Designing a minibinder against ribosomal protein uS9

The starting design is a helical minibinder of 94 residues that lies across a sheet and a neighboring helix of bacterial uS9, a protein of the small ribosomal subunit. All structures and effects on binding described here are computed, and none comes from an experiment.

Target: MNNTKELKTGRRKTSVATVALAKGNGVITVNAKSLDEYFGNHARCKAAVKAPLVVTNLEKEYDVTAKVVGGGVSSQAGALRHAIARSLAVISEDLKKAVKKAGYLTRDPRMVERKKPGQPGARKRFQFSKR

Starting binder: GHEKMIARMAIKVLKELKRKIKGESKRERENANVIIDLAIEVLEKGKVSLEYALKMYILSFEDIEKDSSKKMKKLIKKAVKKLKKLLRKHRRLA

Predicted starting complex, target first:
């Protein structure tokens, strides 16, 4: 995948997902199929979709009806995770805090973490060479 | 009462959007229809609160609007404006 080509075409790998959460027994459907039927042996994709419900301890409290188009299975699982997290955030502020803390409300956590130790053992090259 | 009326009005907005996008590209129609179709289903069934439904689908449309052509963006913005009016009406009457 080329960055220049992506900028020109715009939406390569983009998936669009939407969800509805209703009180229920933890049934998840994606495009009218069960989670297992839709994602098959992609255990990490299934785990990603469930993650917002796991961190809020709501796996058995809501049924999820989801629809998704575009992209591949990994991209679709990410879009679904994000849509479920946003849906939980709409429900209450407590749920919003939980999914935000877990990082599920951001699509690209750039600079996931910046180590505070810097490079003290590396002789402060940062202050001299770069800025 | 008023929730069923507002839900029917929201469904009308969504069906109008669905008709208006028929001339758009297949990809843009598919992206919008995934939201439209689920939103109509949810509003017809009434299993979730009306406030949740309106908030969630407004956010979903705004999300795809960012990546849409100018014509599709105008269509989505008009529908979102109508849905936001219905959300305000619901909140005022609730």
């Amino acid at each position: 995948m080329n960055n220049t080509k992506e900028l020109k075409t715009g939406r390569r790998k983009t998936s669009v997902a939407t969800v509805a959460l209703a009180k229920g027994n933890g049934v998840i459907t994606v495009n009218a199929k069960s989670l297992d039927e839709y994602f098959g042996n992609h255990a990490r994709c299934k785990a990603a979709v469930k993650a917002p419900l796991v961190v809020t301890n709501l796996e058995k409290e809501y049924d999820v009806t989801a629809k998704v188009v575009g992209g591949g299975v990994s991209s679709q699982a990410g879009a679904l995770r994000h849509a479920i997290a946003r849906s939980l955030a709409v429900i209450s502020e407590d749920l919003k805090k939980a999914v935000k803390k877990a990082g599920y409300l951001t699509r690209d956590p750039r600079m996931v973490e910046r180590k505070k130790p810097g490079q003290p053992g590396a002789r402060k090259r940062f202050q001299f060479s770069k800025r | 009462g008023h929730e069923k009326m507002i839900a029917r009005m929201a469904i009308k907005v969504l069906k109008e959007l669905k008709r208006k996008i028929k001339g758009e590209s297949k990809r843009e129609r598919e992206n919008a229809n995934v939201i439209i179709d689920l939103a109509i289903e949810v509003l017809e069934k009434g299993k979730v609160s009306l406030e949740y439904a309106l908030k969630m689908y407004i956010l979903s449309f705004e999300d795809i609007e960012k990546d849409s052509s100018k014509k599709m963006k105008k269509l989505i913005k008009k529908a979102v404006k109508k849905l936001k009016k219905l959300l305000r009406k619901h909140r005022r009457l609730a």

The binder's second helix rests on the sheet, with Asn31, Val34, Ile35 and Leu38 covering target residues Val16, Thr18, Val19 and Lys67 to Val69. Its third helix reaches the target helix around Arg86, Ser87 and Val90. Each trial mutates the template, meaning the best design so far.

Trial 1 is Y57F+S60D. Binder Tyr57 hydrogen bonds to the backbone of target Val19, while Ser60 only grazes target Thr18. The pair is expected to enhance affinity and becomes the template. Phe57 gives up the hydrogen bond, but Asp60 gains one to Thr18 and forms a salt bridge with target Arg86. Binder Asp63 switches from Arg86 to target Arg107. A carboxylate linking sheet and helix plausibly explains the gain, though neither mutation is tested alone.

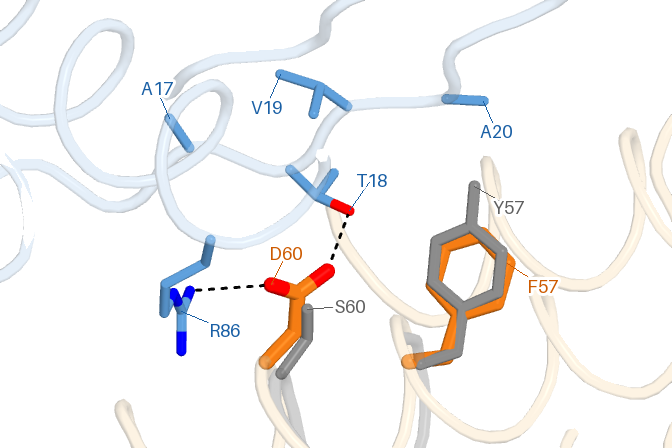
S60D and Y57F beside target Thr18, Val19 and Arg86, with old side chains gray, new ones orange and target residues blue. Each close-up shows one of several predicted models, with close polar atoms joined by dashes; the text counts only contacts that most of the models share.

Trial 2 is L38H+K85R. Binder Leu38 sits against target Thr18, Val19 and Lys67; binder Lys85 has no lasting contact. Predicted affinity rises, and both mutations join the template. His38 keeps the packing, extends it to target Ala20 and Thr65, and hydrogen bonds to Thr18 and the Thr65 backbone. Arg85 remains away from the target, so the likelier cause is the imidazole, which can both cover the sheet and pair with its polar groups.

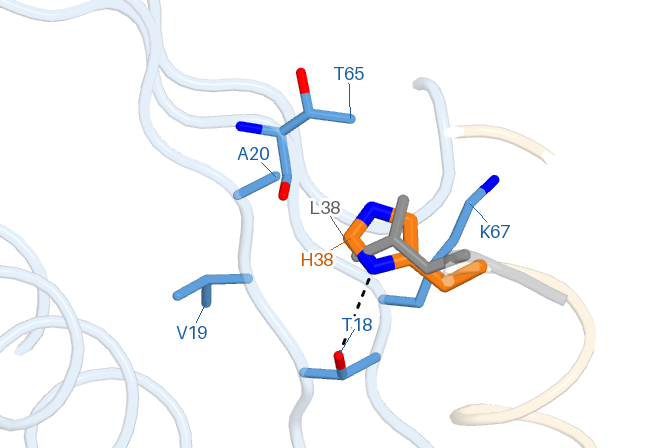
L38H among target Thr18, Val19, Ala20, Thr65 and Lys67.

Trial 3 combines K55M+L59D+D63W+D67Q. Binder Lys55 leans on target Val90, and the Leu59 backbone hydrogen bonds to Arg86. Binder Asp63 pairs with target Arg107, and Asp67 with both Arg11 and Arg107. The result is a large predicted loss, with no reliable placement of the binder. Removing two acids beside arginines while adding a bulky indole may be responsible, but the four effects cannot be separated.

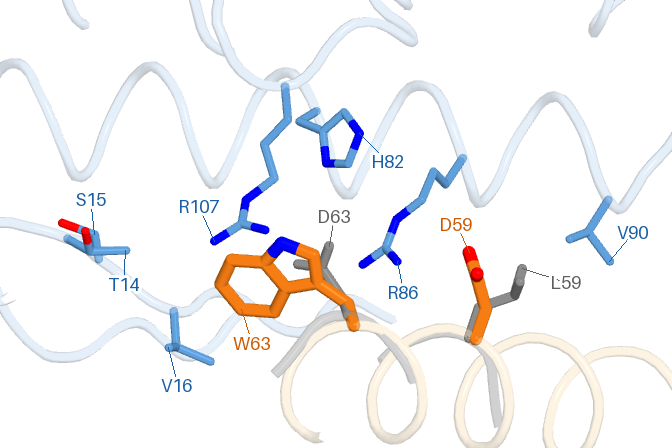
D63W and L59D overlaid on the template's pose, near target His82, Arg86 and Arg107.

Trial 4 is R27P+M56S. Binder Arg27 brushes target Arg11 and Arg12, while Met56 lies against Arg86, Ser87 and Val90. This variant is expected to be a weaker binder. Pro27 makes no lasting contact, and Ser56 hardly reaches the target. Serine probably leaves a gap against the target helix, and proline may also disturb the binder's own helix.

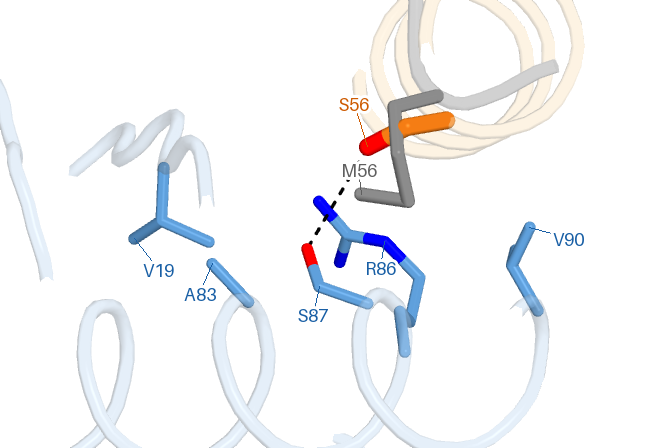
M56S facing target Arg86, Ser87 and Val90.

Trial 5 makes K47I+D63Y. Binder Lys47, in a loop, just reaches target Ala22, and Asp63 has its salt bridge to Arg107. Predicted affinity falls sharply, and no dependable pose emerges. As in trial 3, position 63 receives a large aromatic ring, so crowding is a reasonable suspicion, although the loop mutation could contribute.

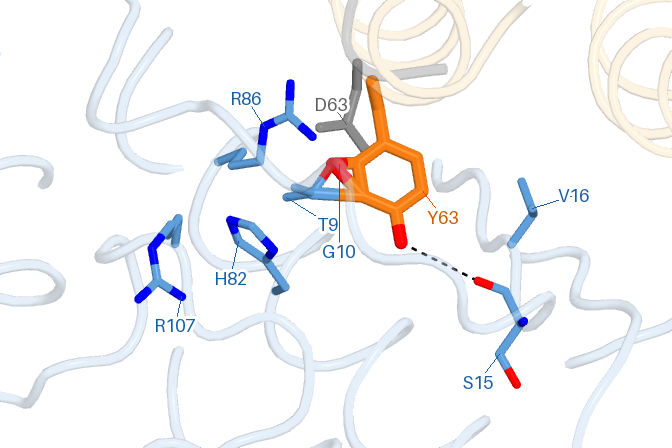
D63Y near target Val16, His82, Arg86 and Arg107.

Trial 6 brings together V34E+E41L+M56L+D60W. Binder Val34 covers target Val16, Lys67 and Val69, and Glu41 skims Lys67. Met56 rests on the target helix, and Asp60 links Thr18 with Arg86. The set is expected to hurt badly, and the complex cannot be modelled with confidence. A charge on the valine patch and an indole in place of the linking carboxylate are both plausible causes.

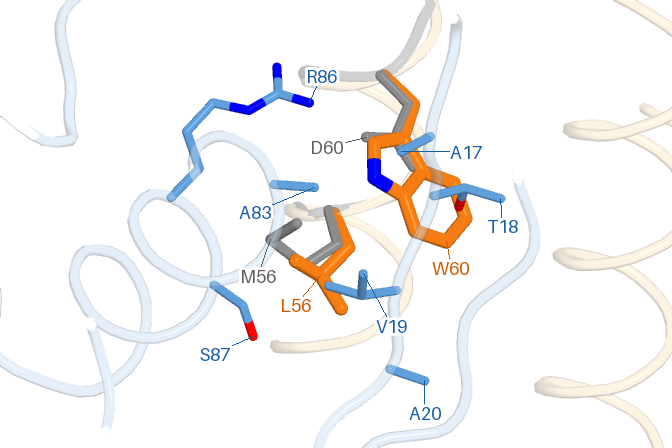
M56L and D60W superimposed on the template's pose, by target Thr18, Val19, Arg86 and Ser87.

Trial 7 is R27Q+L59D. Binder Arg27 is at the fringe of the interface, and Leu59 bonds to target Arg86 through its backbone. The variant is expected to be a much weaker binder. Gln27 has no steady partner, and Asp59 keeps the backbone bond without gaining a salt bridge. Binder Tyr52 loses its hydrogen bond to the backbone of target Leu21, and Met56 leaves Val90. The third helix may have shifted, perhaps because aspartate favors helices less than leucine does.

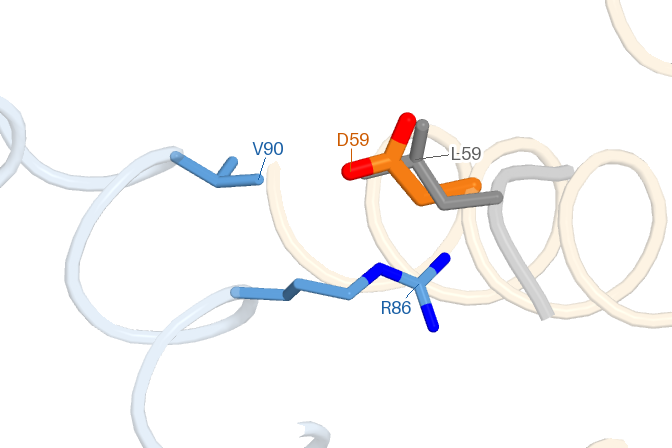
L59D next to target Arg86 and Val90.

Trial 8 introduces N31M+D60Q+D63Q+D67W. Binder Asn31 touches target Val16, and the three aspartates bridge to target Arg86, Arg107 and Arg11. A steep predicted loss follows, with the binder's position left uncertain. Neutralizing all three acids at once probably removes much of the attraction to this basic surface.

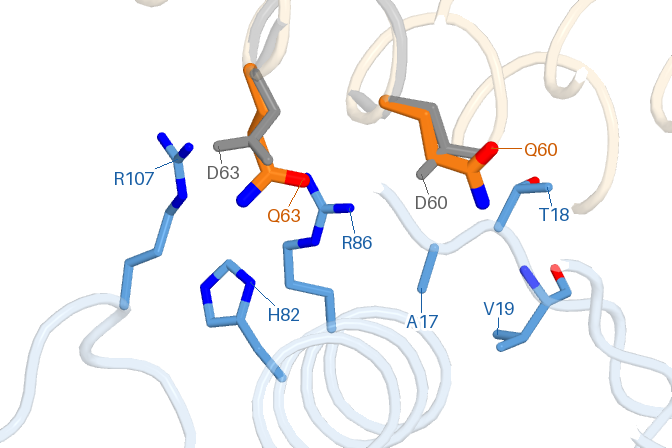
D60Q and D63Q placed on the template's pose, near target Thr18, Arg86 and Arg107.

Trial 9 is V42I+D60H. Binder Val42 is in slight contact with target Ala20, and Asp60 holds Thr18 and Arg86. These mutations are expected to reduce affinity. Ile42 packs against Ala20, while His60 lies on Thr18 and bonds to the Val19 backbone. Both of Asp60's polar interactions vanish, as does the Tyr52 bond to Leu21. Binder Asp63 picks up Arg86, but apparently this does not compensate.

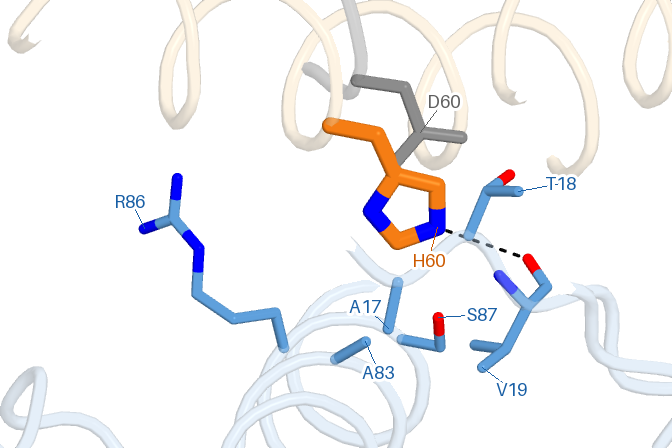
D60H among target Thr18, Val19, Arg86 and Ser87.

Trial 10 pairs V42M+Y52F. Binder Val42 lies at the edge of target Ala20. Tyr52 hydrogen bonds to the Leu21 backbone and Ser87, and its ring covers Ser87, Val90 and Ile91. Predicted affinity falls. Met42 reaches Ala20 and Phe52 preserves the ring contacts, but the hydroxyl's bonds are gone, along with the bond from binder His38 to Thr65. The added packing seems a poor exchange for these polar anchors.

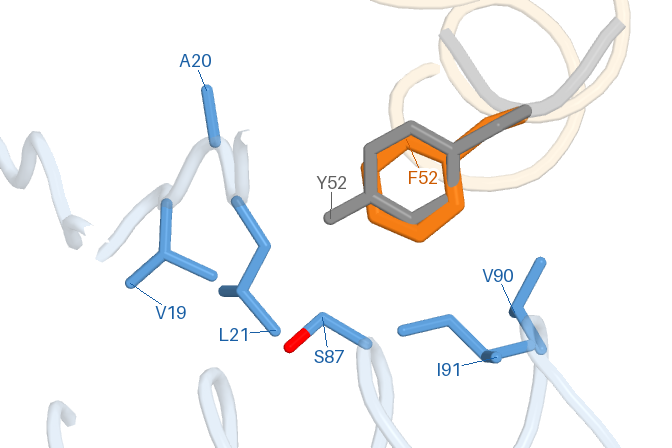
Y52F beside target Leu21, Ser87, Val90 and Ile91.

Trial 11 is R27K+Y52F+L59P+D67S. Binder Arg27 is peripheral, Tyr52 bonds to target Leu21 and Ser87, the Leu59 backbone meets Arg86, and Asp67 bridges Arg11 and Arg107. The combination is expected to reduce affinity greatly, and it yields no trustworthy pose. Proline may kink the third helix, compounding the loss of a hydroxyl and a charge.

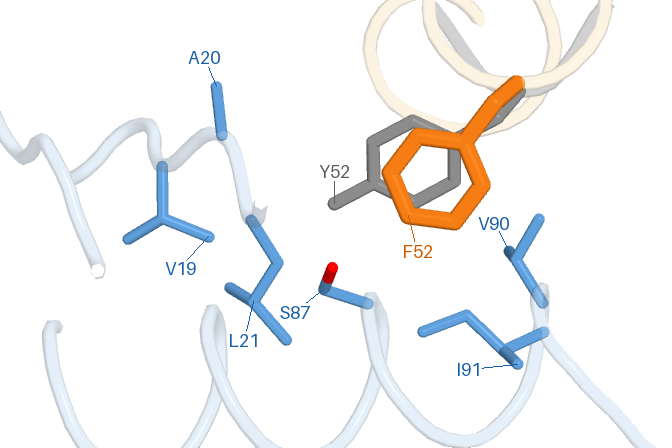
Y52F overlaid on the template's pose, with target Leu21, Ser87, Val90 and Ile91.

Trial 12 makes R27K+V34L+H38F+D67E. Binder Arg27 grazes target Arg11 and Arg12, Val34 sits on the sheet, His38 bonds to Thr18 and Thr65, and Asp67 engages two arginines. This is a large predicted loss. Leu34 touches more of the sheet, but neighboring Ile35 loses target Val16. Phe38 packs like histidine without its hydrogen bonds, Glu67 retains only Arg107, and Lys27 has no steady contact. Several lost interactions probably add up.

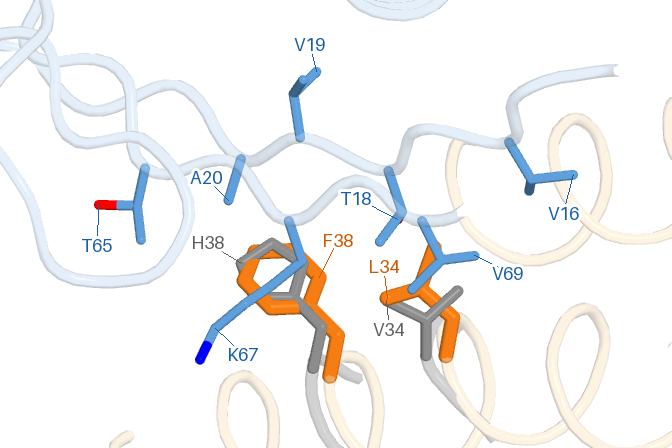
H38F and V34L over target Val16, Thr18, Thr65, Lys67 and Val69.

Trial 13 is I35V+H38F. Binder Ile35 rests on target Val16, and His38 both covers and bonds to the sheet. The pair is expected to hurt. Val35 scarcely reaches Val16, and Phe38 again touches the same residues as histidine with neither hydrogen bond. This suggests that position 38 needs polarity as well as shape, though the shorter side chain at 35 may share the blame.

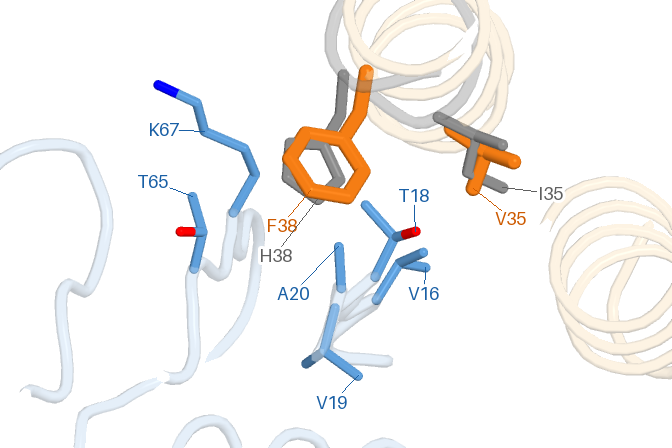
H38F and I35V against target Val16, Thr18, Thr65 and Lys67.

Trial 14 is K47S+D60L. Binder Lys47 makes glancing contact with target Ala22, and Asp60 joins Thr18 to Arg86. Predicted affinity drops steeply, with no credible pose. Leucine roughly resembles aspartate in shape but offers neither charge nor hydrogen bonding, which points to the carboxylate as the important feature. Both trials that change Lys47 also fare badly, however, so a role for it remains possible.

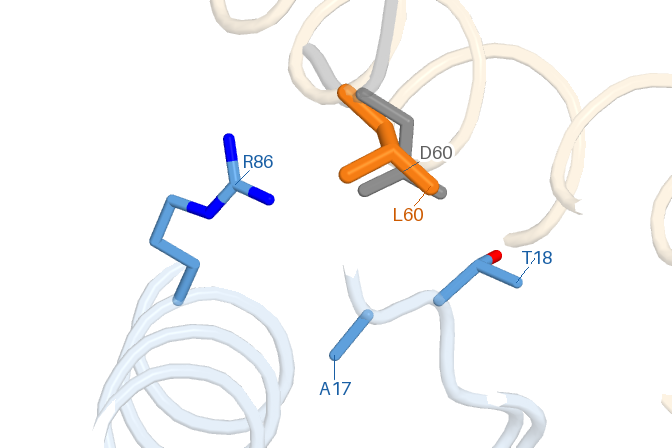
D60L superimposed on the template's pose, near target Ala17, Thr18 and Arg86.

Trial 15 makes M56I+L59H. Binder Met56 contacts target Arg86, Ser87 and Val90, while the Leu59 backbone bonds to Arg86. The variant is expected to bind far more weakly, and its placement is unresolved. With no contacts to inspect, the cause is unclear, although every replacement of Leu59 so far accompanies a large predicted loss.

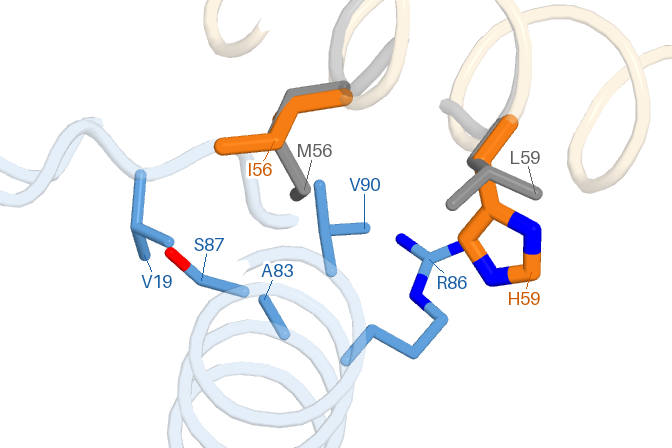
M56I and L59H placed on the template's pose, by target Arg86, Ser87 and Val90.

Trial 16 combines L17F+K20A+M56I+D63V. Binder Leu17 and Lys20, in the first helix, have no lasting target contact. Met56 lies on the target helix, and Asp63 pairs with Arg107. The set is expected to enhance affinity and becomes the template. Phe17 and Ala20 of the binder stay clear of the target. Ile56 spans target Ala20, Ser87 and Val90, Val63 packs against Arg86, and Tyr52 adds packing on Leu21. The Asp63 salt bridge and the Leu59 backbone bond disappear, so neither seems essential. A snugger nonpolar fit may explain the gain, though no mutation is isolated. In hindsight, His59 is the likelier problem in trial 15, and bulk at position 63 seems more troublesome than lost charge.

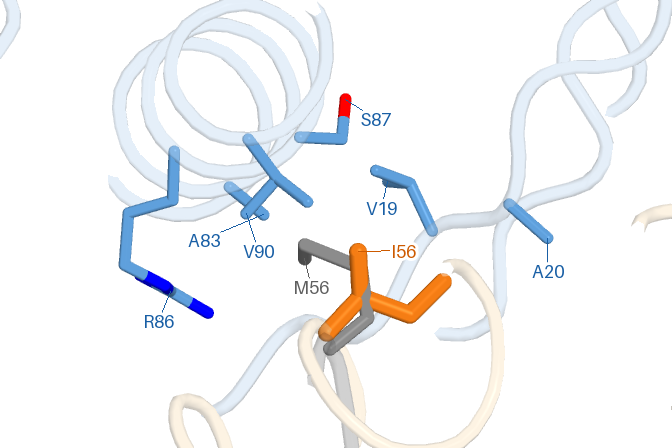
M56I among target Ala20, Arg86, Ser87 and Val90.

This last template is the best design overall, carrying L17F+K20A+L38H+M56I+Y57F+S60D+D63V+K85R. Its interface is modelled with confidence, and it is expected to be a much stronger binder than the starting design.

Final binder: GHEKMIARMAIKVLKEFKRAIKGESKRERENANVIIDHAIEVLEKGKVSLEYALKIFILDFEVIEKDSSKKMKKLIKKAVKKLKRLLRKHRRLA

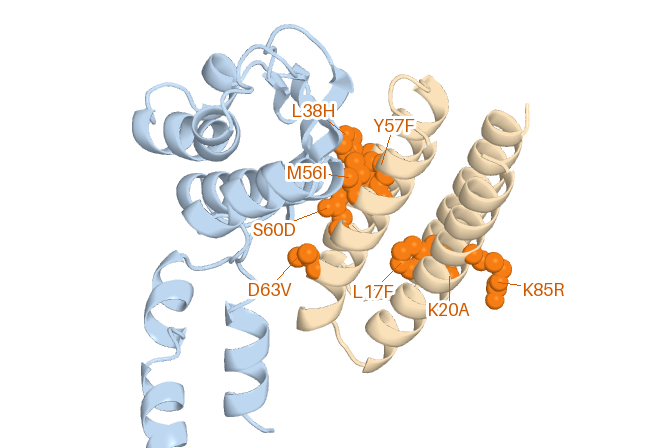
The final complex, with the target pale blue, the binder pale orange and side chains that differ from the start as orange spheres.

For this target, the predictions favor three polar anchors on the binder: histidine at 38 for target Thr18 and the Thr65 backbone, aspartate at 60 for Thr18 and Arg86, and tyrosine at 52 for the Leu21 backbone. Around them they favor fitted nonpolar side chains, with Val34, Ile35 and Ile64 over target Val16, isoleucine at 56 between sheet and helix, and a compact valine at 63 against Arg86. Binder Asp67 near target Arg107 and Leu59 in the third helix appear worth keeping. Because mutations come in groups, these assignments are inferences. The predictions disfavor trading the anchors for purely hydrophobic residues, large aromatics at 60 or 63, a small polar residue at 56, and proline within the contacting helices.